The target was a cryptochrome/photolyase family protein from Chryseobacterium, possibly a single domain of it.

Target sequence: MAKTVKHTAQLIFPHQLFEDTDYLDKSQPVFLIEEFLFFRQYSFHQQKIAFHRATMKFYENELKKAGFEVEYIESSSKFSDIRNLILKLEKENFTTIK

Starting minibinder sequence: SRSRKAYDLYAELMEAFKNDPEMQELVERLVKKISENPEFDENDVYIILSPLLFAAKNKSPGVKEFIELLIKILEEIEKNQQ

In silico complex, binder last:
């Protein structure tokens, strides 16, 4: 019976935060992704990467405090690549990705 | 088209702290230090300001301490660039 429940995966990438921050649905999980192409462009700037990771970790905590279910995907994970992430979400039976 | 979004986020954040001049000063300091660092660009500003605006709109108690942490990190970055 649990397999009949639709799931929406709410993806938050660093460069997309500006467009949808006010419309998150607390009933659906949020995926906060250290997107690998974004973090790869900073690979020569270790302190800048650390600065942005601190900001992303702050956001994770703030979303959780606001009552969201949050999964954090580190840049070292293969799922930080959107192509692999989409396949993972489909295997987990998410029917909507926003 | 996206160049206006950083200013819009900054303006919204300052409005969220309209009755808190200490927080407004901290936000101004943060943005100034980011703007002064050539390794940061407008997209970096968006990434930093958006979570802060979310936390401010939710009246989260940890925003001040986080801004102070970010300023300290930027100060350390500046020291290591010399």
């Amino acid at each position: 019976m649990a397999k009949t429940v639709k799931h929406t995966a709410q993806l938050i990438f660093p460069h997309q935060l500006f467009e949808d921050t006010d419309y998150l649905d607390k009933s659906q999980p949020v995926f906060l992704i250290e997107e690998f192409l974004f973090f790869r462009q900073y690979s020569f700037h270790q302190q800048k990467i650390a600065f942005h990771r601190a900001t992303m970790k702050f956001y994770e905590n703030e979303l959780k405090k606001a009552g969201f279910e949050v999964e954090y995907i580190e840049s070292s994970s293969k799922f930080s690549d959107i192509r692999n992430l989409i396949l993972k979400l489909e295997k987990e039976n998410f029917t909507t990705i926003k | 088209s996206r160049s206006r979004k950083a200013y819009d986020l900054y303006a919204e954040l300052m409005e969220a702290f309209k009755n808190d001049p200490e927080m407004q000063e901290l936000v101004e300091r943060l943005v100034k230090k980011i703007s002064e660092n050539p390794e940061f660009d407008e997209n970096d500003v968006y990434i930093i300001l958006s979570p802060l605006l979310f936390a401010a709109k939710n009246k989260s108690p940890g925003v001040k301490e986080f801004i102070e942490l970010l300023i300290k990190i930027l100060e350390e970055i500046e020291k290591n660039q010399q």

All structures and effects described here are model-based predictions, and none has been checked by experiment.

## Variant 1: Asn58Gln

Replacing Asn58 with glutamine in the binder's third helix left the predicted ranking about the same. The asparagine had no steady contact with the target, and the longer glutamine only grazed target Ala66. The extra reach apparently found no useful partner, and the starting design remained the parent sequence.

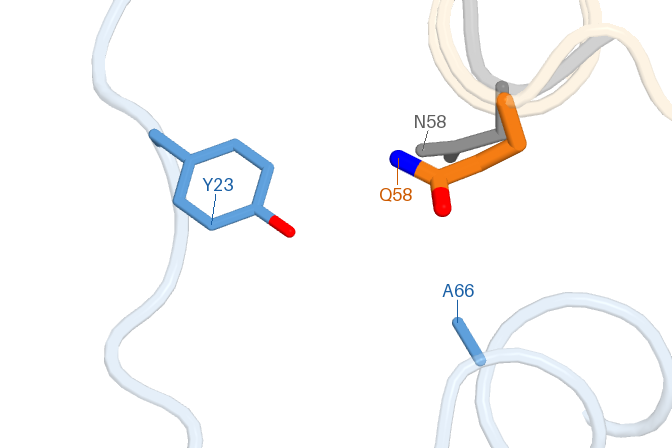
Asn58Gln near target Tyr23 and Ala66, with the old side chain in gray, the new one in orange and target residues in blue. Throughout, dashed lines are the polar contacts of just the one model drawn; the text counts only contacts that most of the models share.

## Variant 2: Tyr46Phe and Ile47Thr

With Tyr46Phe and Ile47Thr together in helix 3, the design came out far behind in the prediction. Binder Tyr46 had rested against target Phe18, and Ile47 against target Pro14, Phe38 and His52. The replacements removed a hydroxyl from one and nonpolar bulk from the other. The variant could not be placed reliably on the target, so neither loss could be singled out, and both replacements were dropped.

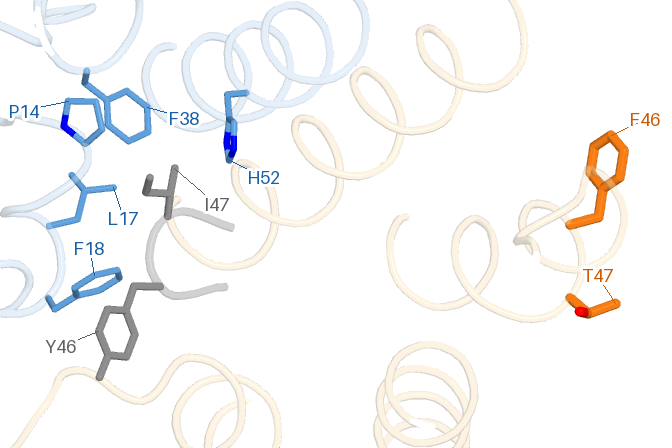
Tyr46Phe and Ile47Thr laid onto the earlier design's pose, beside target Pro14, Leu17, Phe18, Phe38 and His52.

## Variant 3: Gly62Glu

The replacement Gly62Glu, in helix 4, was predicted to strengthen binding by a large margin. The glycine had only brushed target Phe58, whereas the glutamate formed a salt bridge with target Lys65 and a hydrogen bond with target Asn61. These links probably outweighed the like charge of the target's own Glu62 nearby, and glutamate also suits a helix better than glycine.

Elsewhere, binder Phe54 gained target Glu19 and lost Ala66, while binder Ile47 and Ser50 lost packing against target Pro14 and Leu17, respectively. This variant became the parent sequence.

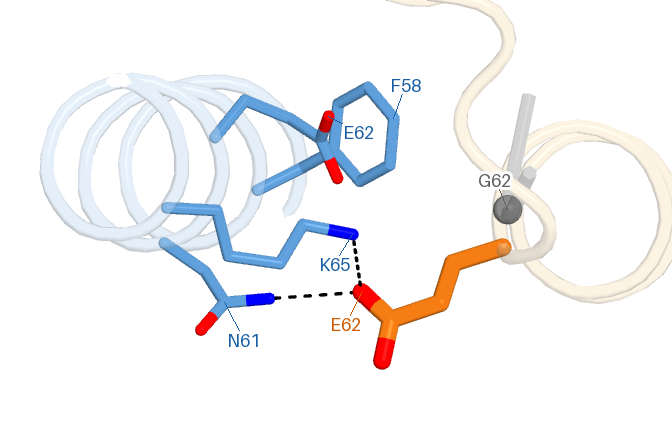
Gly62Glu in the binder, with target Phe58, Asn61, Glu62 and Lys65.

## Variant 4: Leu53Phe and Ser60Glu

Leu53Phe in helix 3, combined with Ser60Glu in the following loop, ranked far worse. In the parent sequence, Leu53 lay against target Glu19, and Ser60 hydrogen-bonded to target Glu62 and Lys65. A carboxylate in place of that small hydroxyl could have repelled target Glu62, or the new ring could have crowded Glu19. With no trustworthy model of the complex, both explanations stayed open, and the pair was discarded.

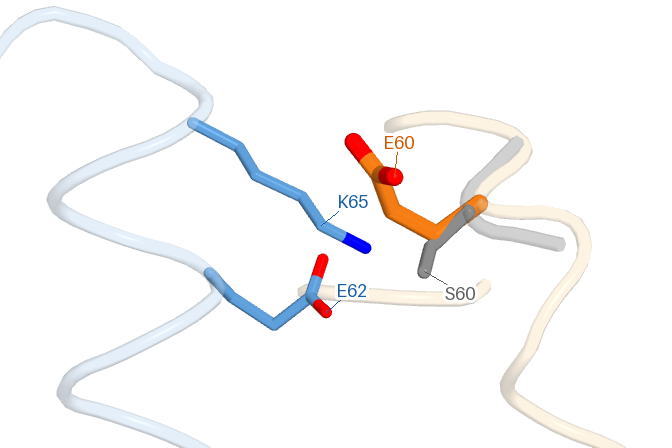
Ser60Glu in the binder, with target Glu62 and Lys65.

## Variant 5: Ile48Val and Phe54Leu

Two helix 3 replacements, Ile48Val and Phe54Leu, produced no clear change in the prediction. Valine kept the isoleucine's contact with target Phe51. Leucine still met target Glu19 and Tyr59 but no longer reached Thr21, Glu62 or Leu63.

Binder Ser50 gained a hydrogen bond to target Glu19, which may have offset some of this, although binder Asp44 lost target His52 and binder Glu62 lost its bond to target Asn61. The parent sequence stayed as it was.

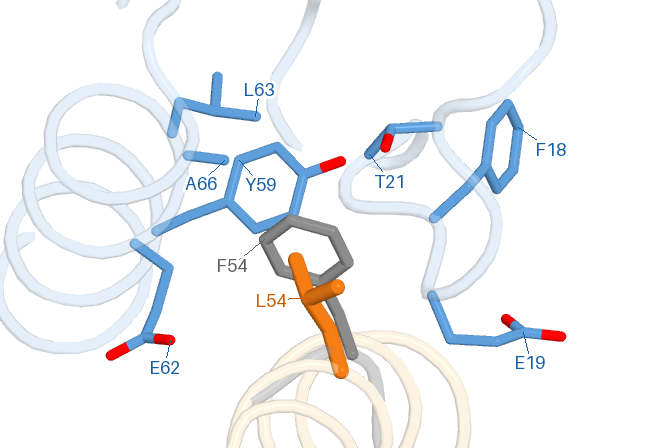
Phe54Leu among target residues including Glu19, Thr21, Tyr59, Glu62 and Leu63.

## Variant 6: Pro51Arg

Pro51Arg, in helix 3, made the modelled interaction far weaker. The proline had nestled against target Leu17 and Tyr59, and the arginine variant had no dependable placement on the target. A long, charged side chain was probably too large and too polar for this close, mostly hydrophobic spot. It was not kept.

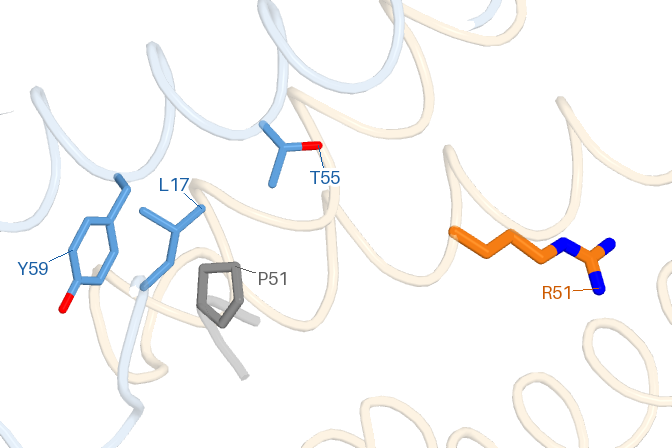
Pro51Arg laid onto the earlier design's pose, beside target Leu17, Thr55 and Tyr59.

## Variant 7: Ser50Asn and Ile77Met

The design carrying Ser50Asn in helix 3 and Ile77Met in helix 4 came out ahead in the prediction. Serine had hydrogen-bonded to the backbone of target Leu17; asparagine bonded to the backbone of Glu19 instead and also leaned on Phe18. Methionine kept the isoleucine's contact with target Gln47 and extended to Lys48.

Binder Lys57 also gained a salt bridge with target Glu19, and binder Asn80 a hydrogen bond with target Gln47, while binder Asp44 lost target His52. Either replacement could have supplied the benefit, and both entered the parent sequence.

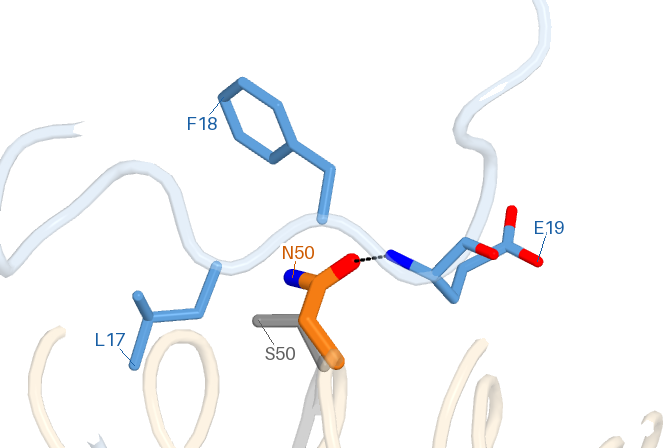
Ser50Asn beside target Leu17, Phe18 and Glu19.

## Variant 8: Pro51Val and Ala55Gly

Pro51Val and Ala55Gly, about a turn apart in helix 3, together ranked better than the parent sequence. Valine retained the proline's contacts with target Leu17 and Tyr59 and added Thr55 and Phe58. Glycine only skimmed target Phe58 and Glu62, where alanine had made firmer contact.

Valine offers compact nonpolar bulk and restores the backbone NH that proline lacks, while glycine may have let the helix settle closer; their contributions were not separated. Binder Ile47 also gained target Leu17, although hydrogen bonds from the binder to target Lys48 and Asn61 disappeared. Both replacements were carried forward.

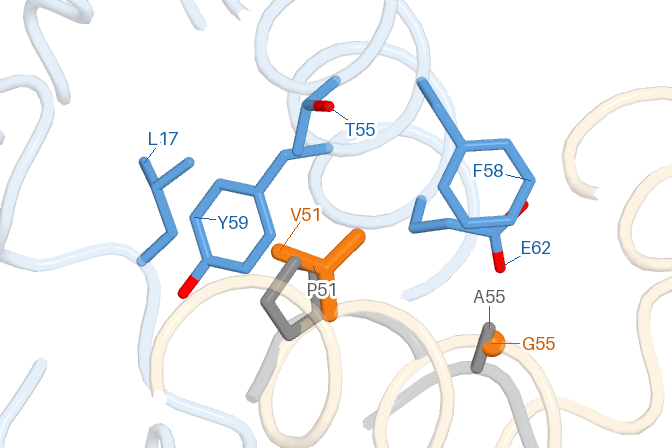
Pro51Val and Ala55Gly facing target Leu17, Thr55, Phe58, Tyr59 and Glu62.

## Variant 9: Ile47Thr and Glu76Lys

Pairing Ile47Thr with Glu76Lys left the design about level with the parent sequence. Threonine kept target Leu17 but lost His15. In helix 4, lysine lay against target Gln47, which the glutamate had hardly reached, but the reversed charge formed no salt bridge to the target. Binder Glu39 also lost target His45. Neither replacement was adopted.

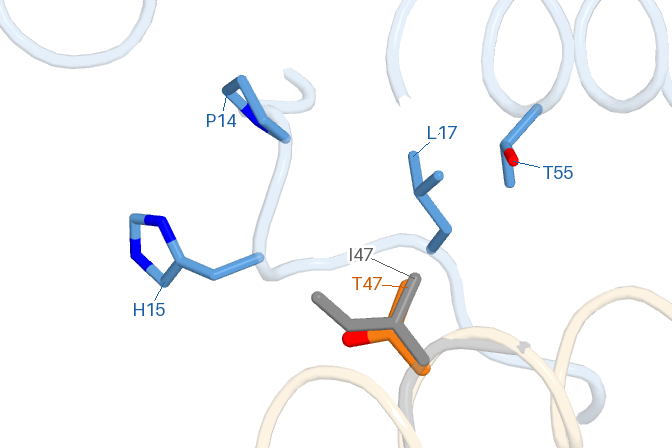
Ile47Thr near target Pro14, His15, Leu17 and Thr55.

## Variant 10: Arg2Thr and Leu74Glu

Arg2Thr in helix 1 and Leu74Glu in helix 4 had little joint effect on predicted binding. By this stage binder Arg2 had no steady target contact, and threonine made none either. Glutamate gave up the leucine's contact with target Phe51, a loss perhaps tolerated because other nonpolar binder residues still covered that ring. The parent sequence was retained.

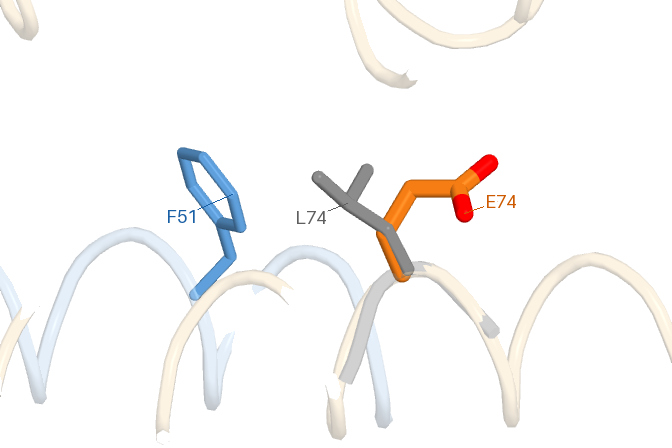
Leu74Glu beside target Phe51.

## Variant 11: Glu39Thr and Asn58Lys

The ranking held about steady with Glu39Thr, in the loop before helix 3, and Asn58Lys. Threonine still met target Lys48 but fell short of His45. In this parent sequence, binder Asn58 hydrogen-bonded to both the backbone and side chain of target Glu62, whereas lysine made only glancing contact despite its complementary charge. Those bonds therefore seemed dispensable, but the variant offered no gain and was set aside.

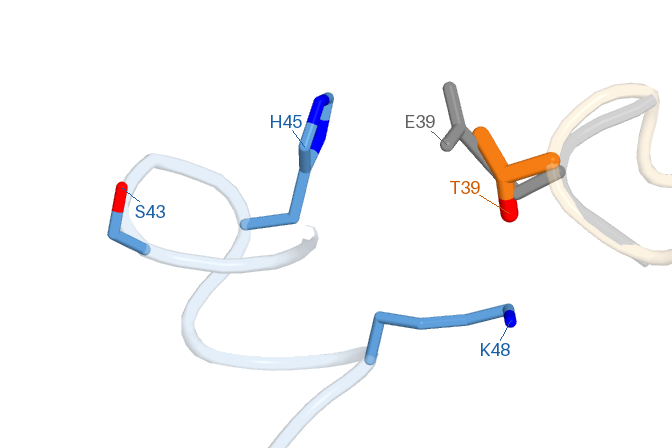
Glu39Thr near target Ser43, His45 and Lys48.

## Variant 12: Asn80Gln

Asn80Gln, at the end of helix 4, neither strengthened nor weakened the modelled interaction appreciably. Both amides made only marginal contact with target Gln47, so lengthening this peripheral side chain altered little. Asparagine stayed.

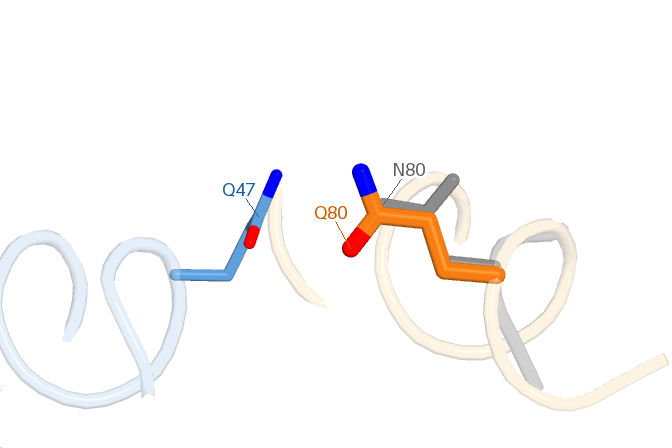
Asn80Gln beside target Gln47.

## Variant 13: Glu65Ser

With Glu65Ser in helix 4, the prediction was essentially unchanged. Neither side chain had a steady contact with the target, which probably explains why removing the charge mattered so little. The replacement was not kept.

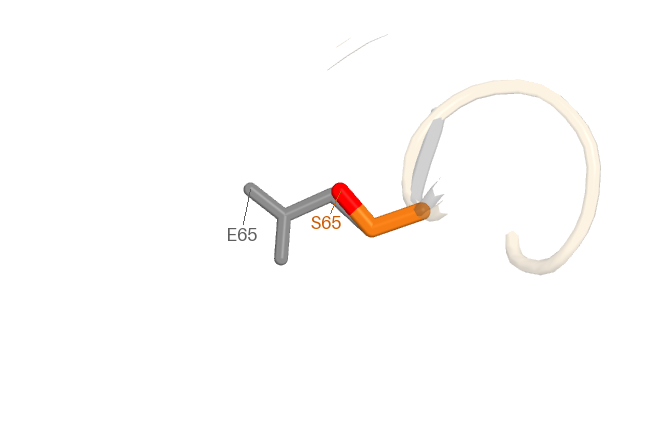
Glu65Ser, with no target residue close enough to be drawn.

## Variant 14: Asn50Gln and Ile73Val

The combination of Asn50Gln and Ile73Val ranked about even with the parent sequence. Glutamine reproduced the asparagine's contacts with target Phe18 and Glu19, including the backbone hydrogen bond, suggesting that either amide could serve. In helix 4, valine held on to target Phe51 but lost Gln47 and Ala50 at little apparent cost. Neither was carried forward.

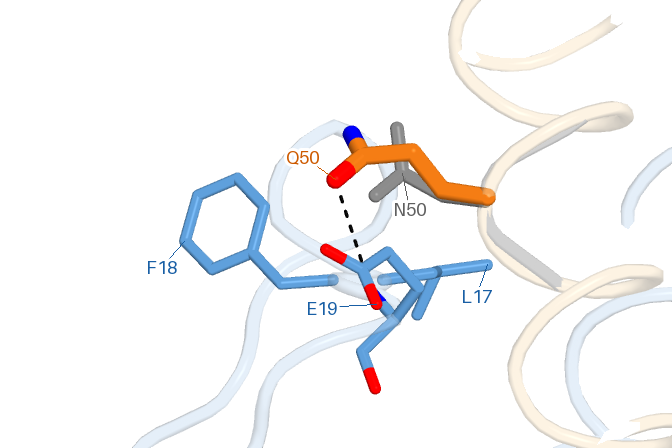
Asn50Gln beside target Leu17, Phe18 and Glu19.

## Variant 15: Arg2Gln and Met77Trp

Arg2Gln with Met77Trp made no real difference to predicted binding. Binder position 2 again had no lasting target contact. Tryptophan kept the methionine's contacts with target Gln47 and Lys48 and reached His45 as well, while binder Asn58 lost its bond to the backbone of target Glu62. There seemed to be room for a large ring without any net reward, and the parent sequence stood.

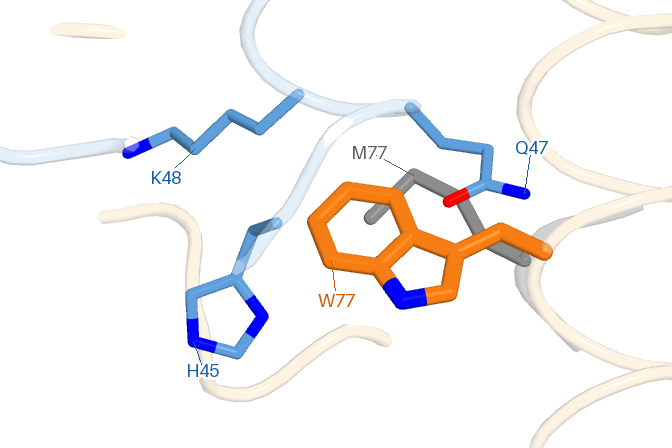
Met77Trp beside target His45, Gln47 and Lys48.

## Variant 16: Leu9Ile and Phe54Leu

Leu9Ile in helix 1, together with Phe54Leu, came out behind in the prediction. Isoleucine lost the leucine's contact with target Glu19. At binder position 54, leucine kept target Glu19, Tyr59 and Glu62 but lost Thr21 and Leu63, and binder Val51 slipped off target Thr55.

Phe54Leu had been tolerated in variant 5, so the smaller side chain was not a sufficient explanation; Leu9Ile or the changed parent sequence may have mattered. Both replacements were dropped.

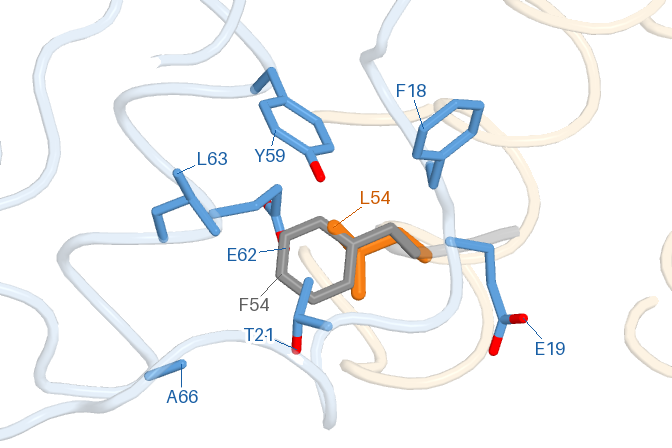
Phe54Leu with target residues including Glu19, Thr21, Tyr59, Glu62 and Leu63.

## Variant 17: Leu9Arg and Phe54Trp

Leu9Arg and Phe54Trp together were predicted to weaken binding. Arginine added a salt bridge with target Glu19, and tryptophan touched the same target residues as phenylalanine. However, binder Lys57 lost its own salt bridge to Glu19, and binder Asn50 shifted its backbone hydrogen bond from target Glu19 to Leu17.

Either larger side chain may have disturbed the arrangement around Glu19, with the new salt bridge merely displacing an existing one. The variant was discarded.

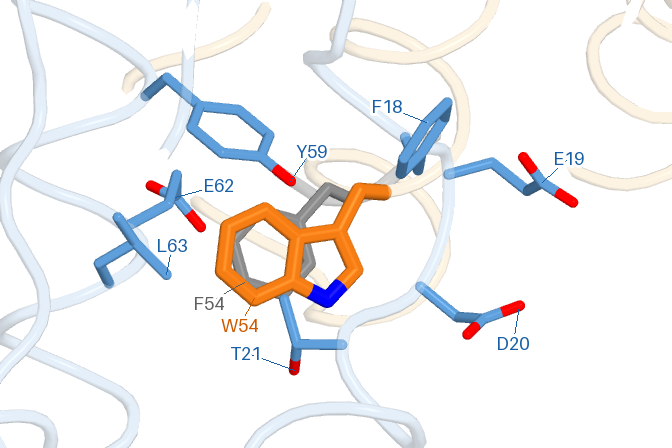
Phe54Trp among target residues including Glu19, Thr21, Tyr59, Glu62 and Leu63.

## Variant 18: Ile47Thr

On its own, Ile47Thr ranked about the same as the parent sequence and was not adopted. Threonine again kept target Leu17 and lost His15, and binder Glu39 lost target His45. This tolerance hinted that the large drop in variant 2 involved Tyr46Phe or the combination, although Ile47 had faced different target residues in that earlier design.

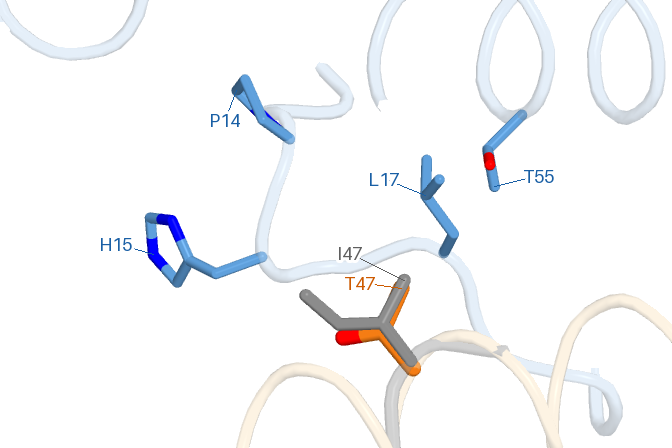
Ile47Thr with target Pro14, His15, Leu17 and Thr55.

## The resulting design and what the target wants

Variant 8 was the best design overall and ranked far better than the start, with a confidently predicted interface. It carried Ser50Asn, Pro51Val, Ala55Gly, Gly62Glu and Ile77Met.

Final sequence: SRSRKAYDLYAELMEAFKNDPEMQELVERLVKKISENPEFDENDVYIILNVLLFGAKNKSPEVKEFIELLIKILEEMEKNQQ

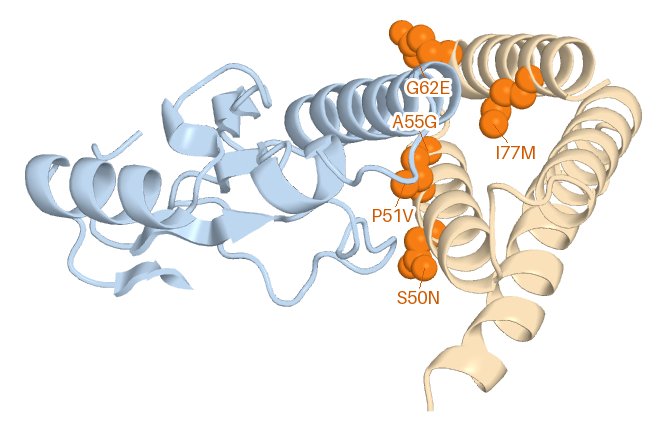
The whole final complex, with the target in pale blue, the binder in pale orange and side chains that differ from the start as orange spheres.

The predictions favored a nonpolar center built on binder helices 3 and 4. Binder position 51 suited a compact side chain against target Leu17, Thr55, Phe58 and Tyr59, best seen as valine alongside Gly55. Binder Val63 and Phe66 also covered target Phe58, while binder Ile34, Phe40, Ile48, Leu70, Ile73 and Leu74 surrounded target Phe51, where some trimming was tolerated. Neither leucine nor tryptophan offered a demonstrated advantage over binder Phe54.

Around that center, the predictions favored matched polar partners. The clearest was glutamate at binder position 62, facing target Lys65. Binder Ser60 bonded to target Glu62 and Lys65, and binder Asp44 paired with target Lys48. Target Glu19 was best served by an amide at binder position 50, together with Lys57 and Leu9. Binder Met77 lay along target Gln47 and Lys48, while changes at binder positions 2, 65 and 80 mattered little.

The predictions argued most clearly against arginine at binder position 51. They also disfavored Tyr46Phe with Ile47Thr, Leu53Phe with Ser60Glu, and changing Leu9 and Phe54 together, although none of those losses could be assigned to a single replacement.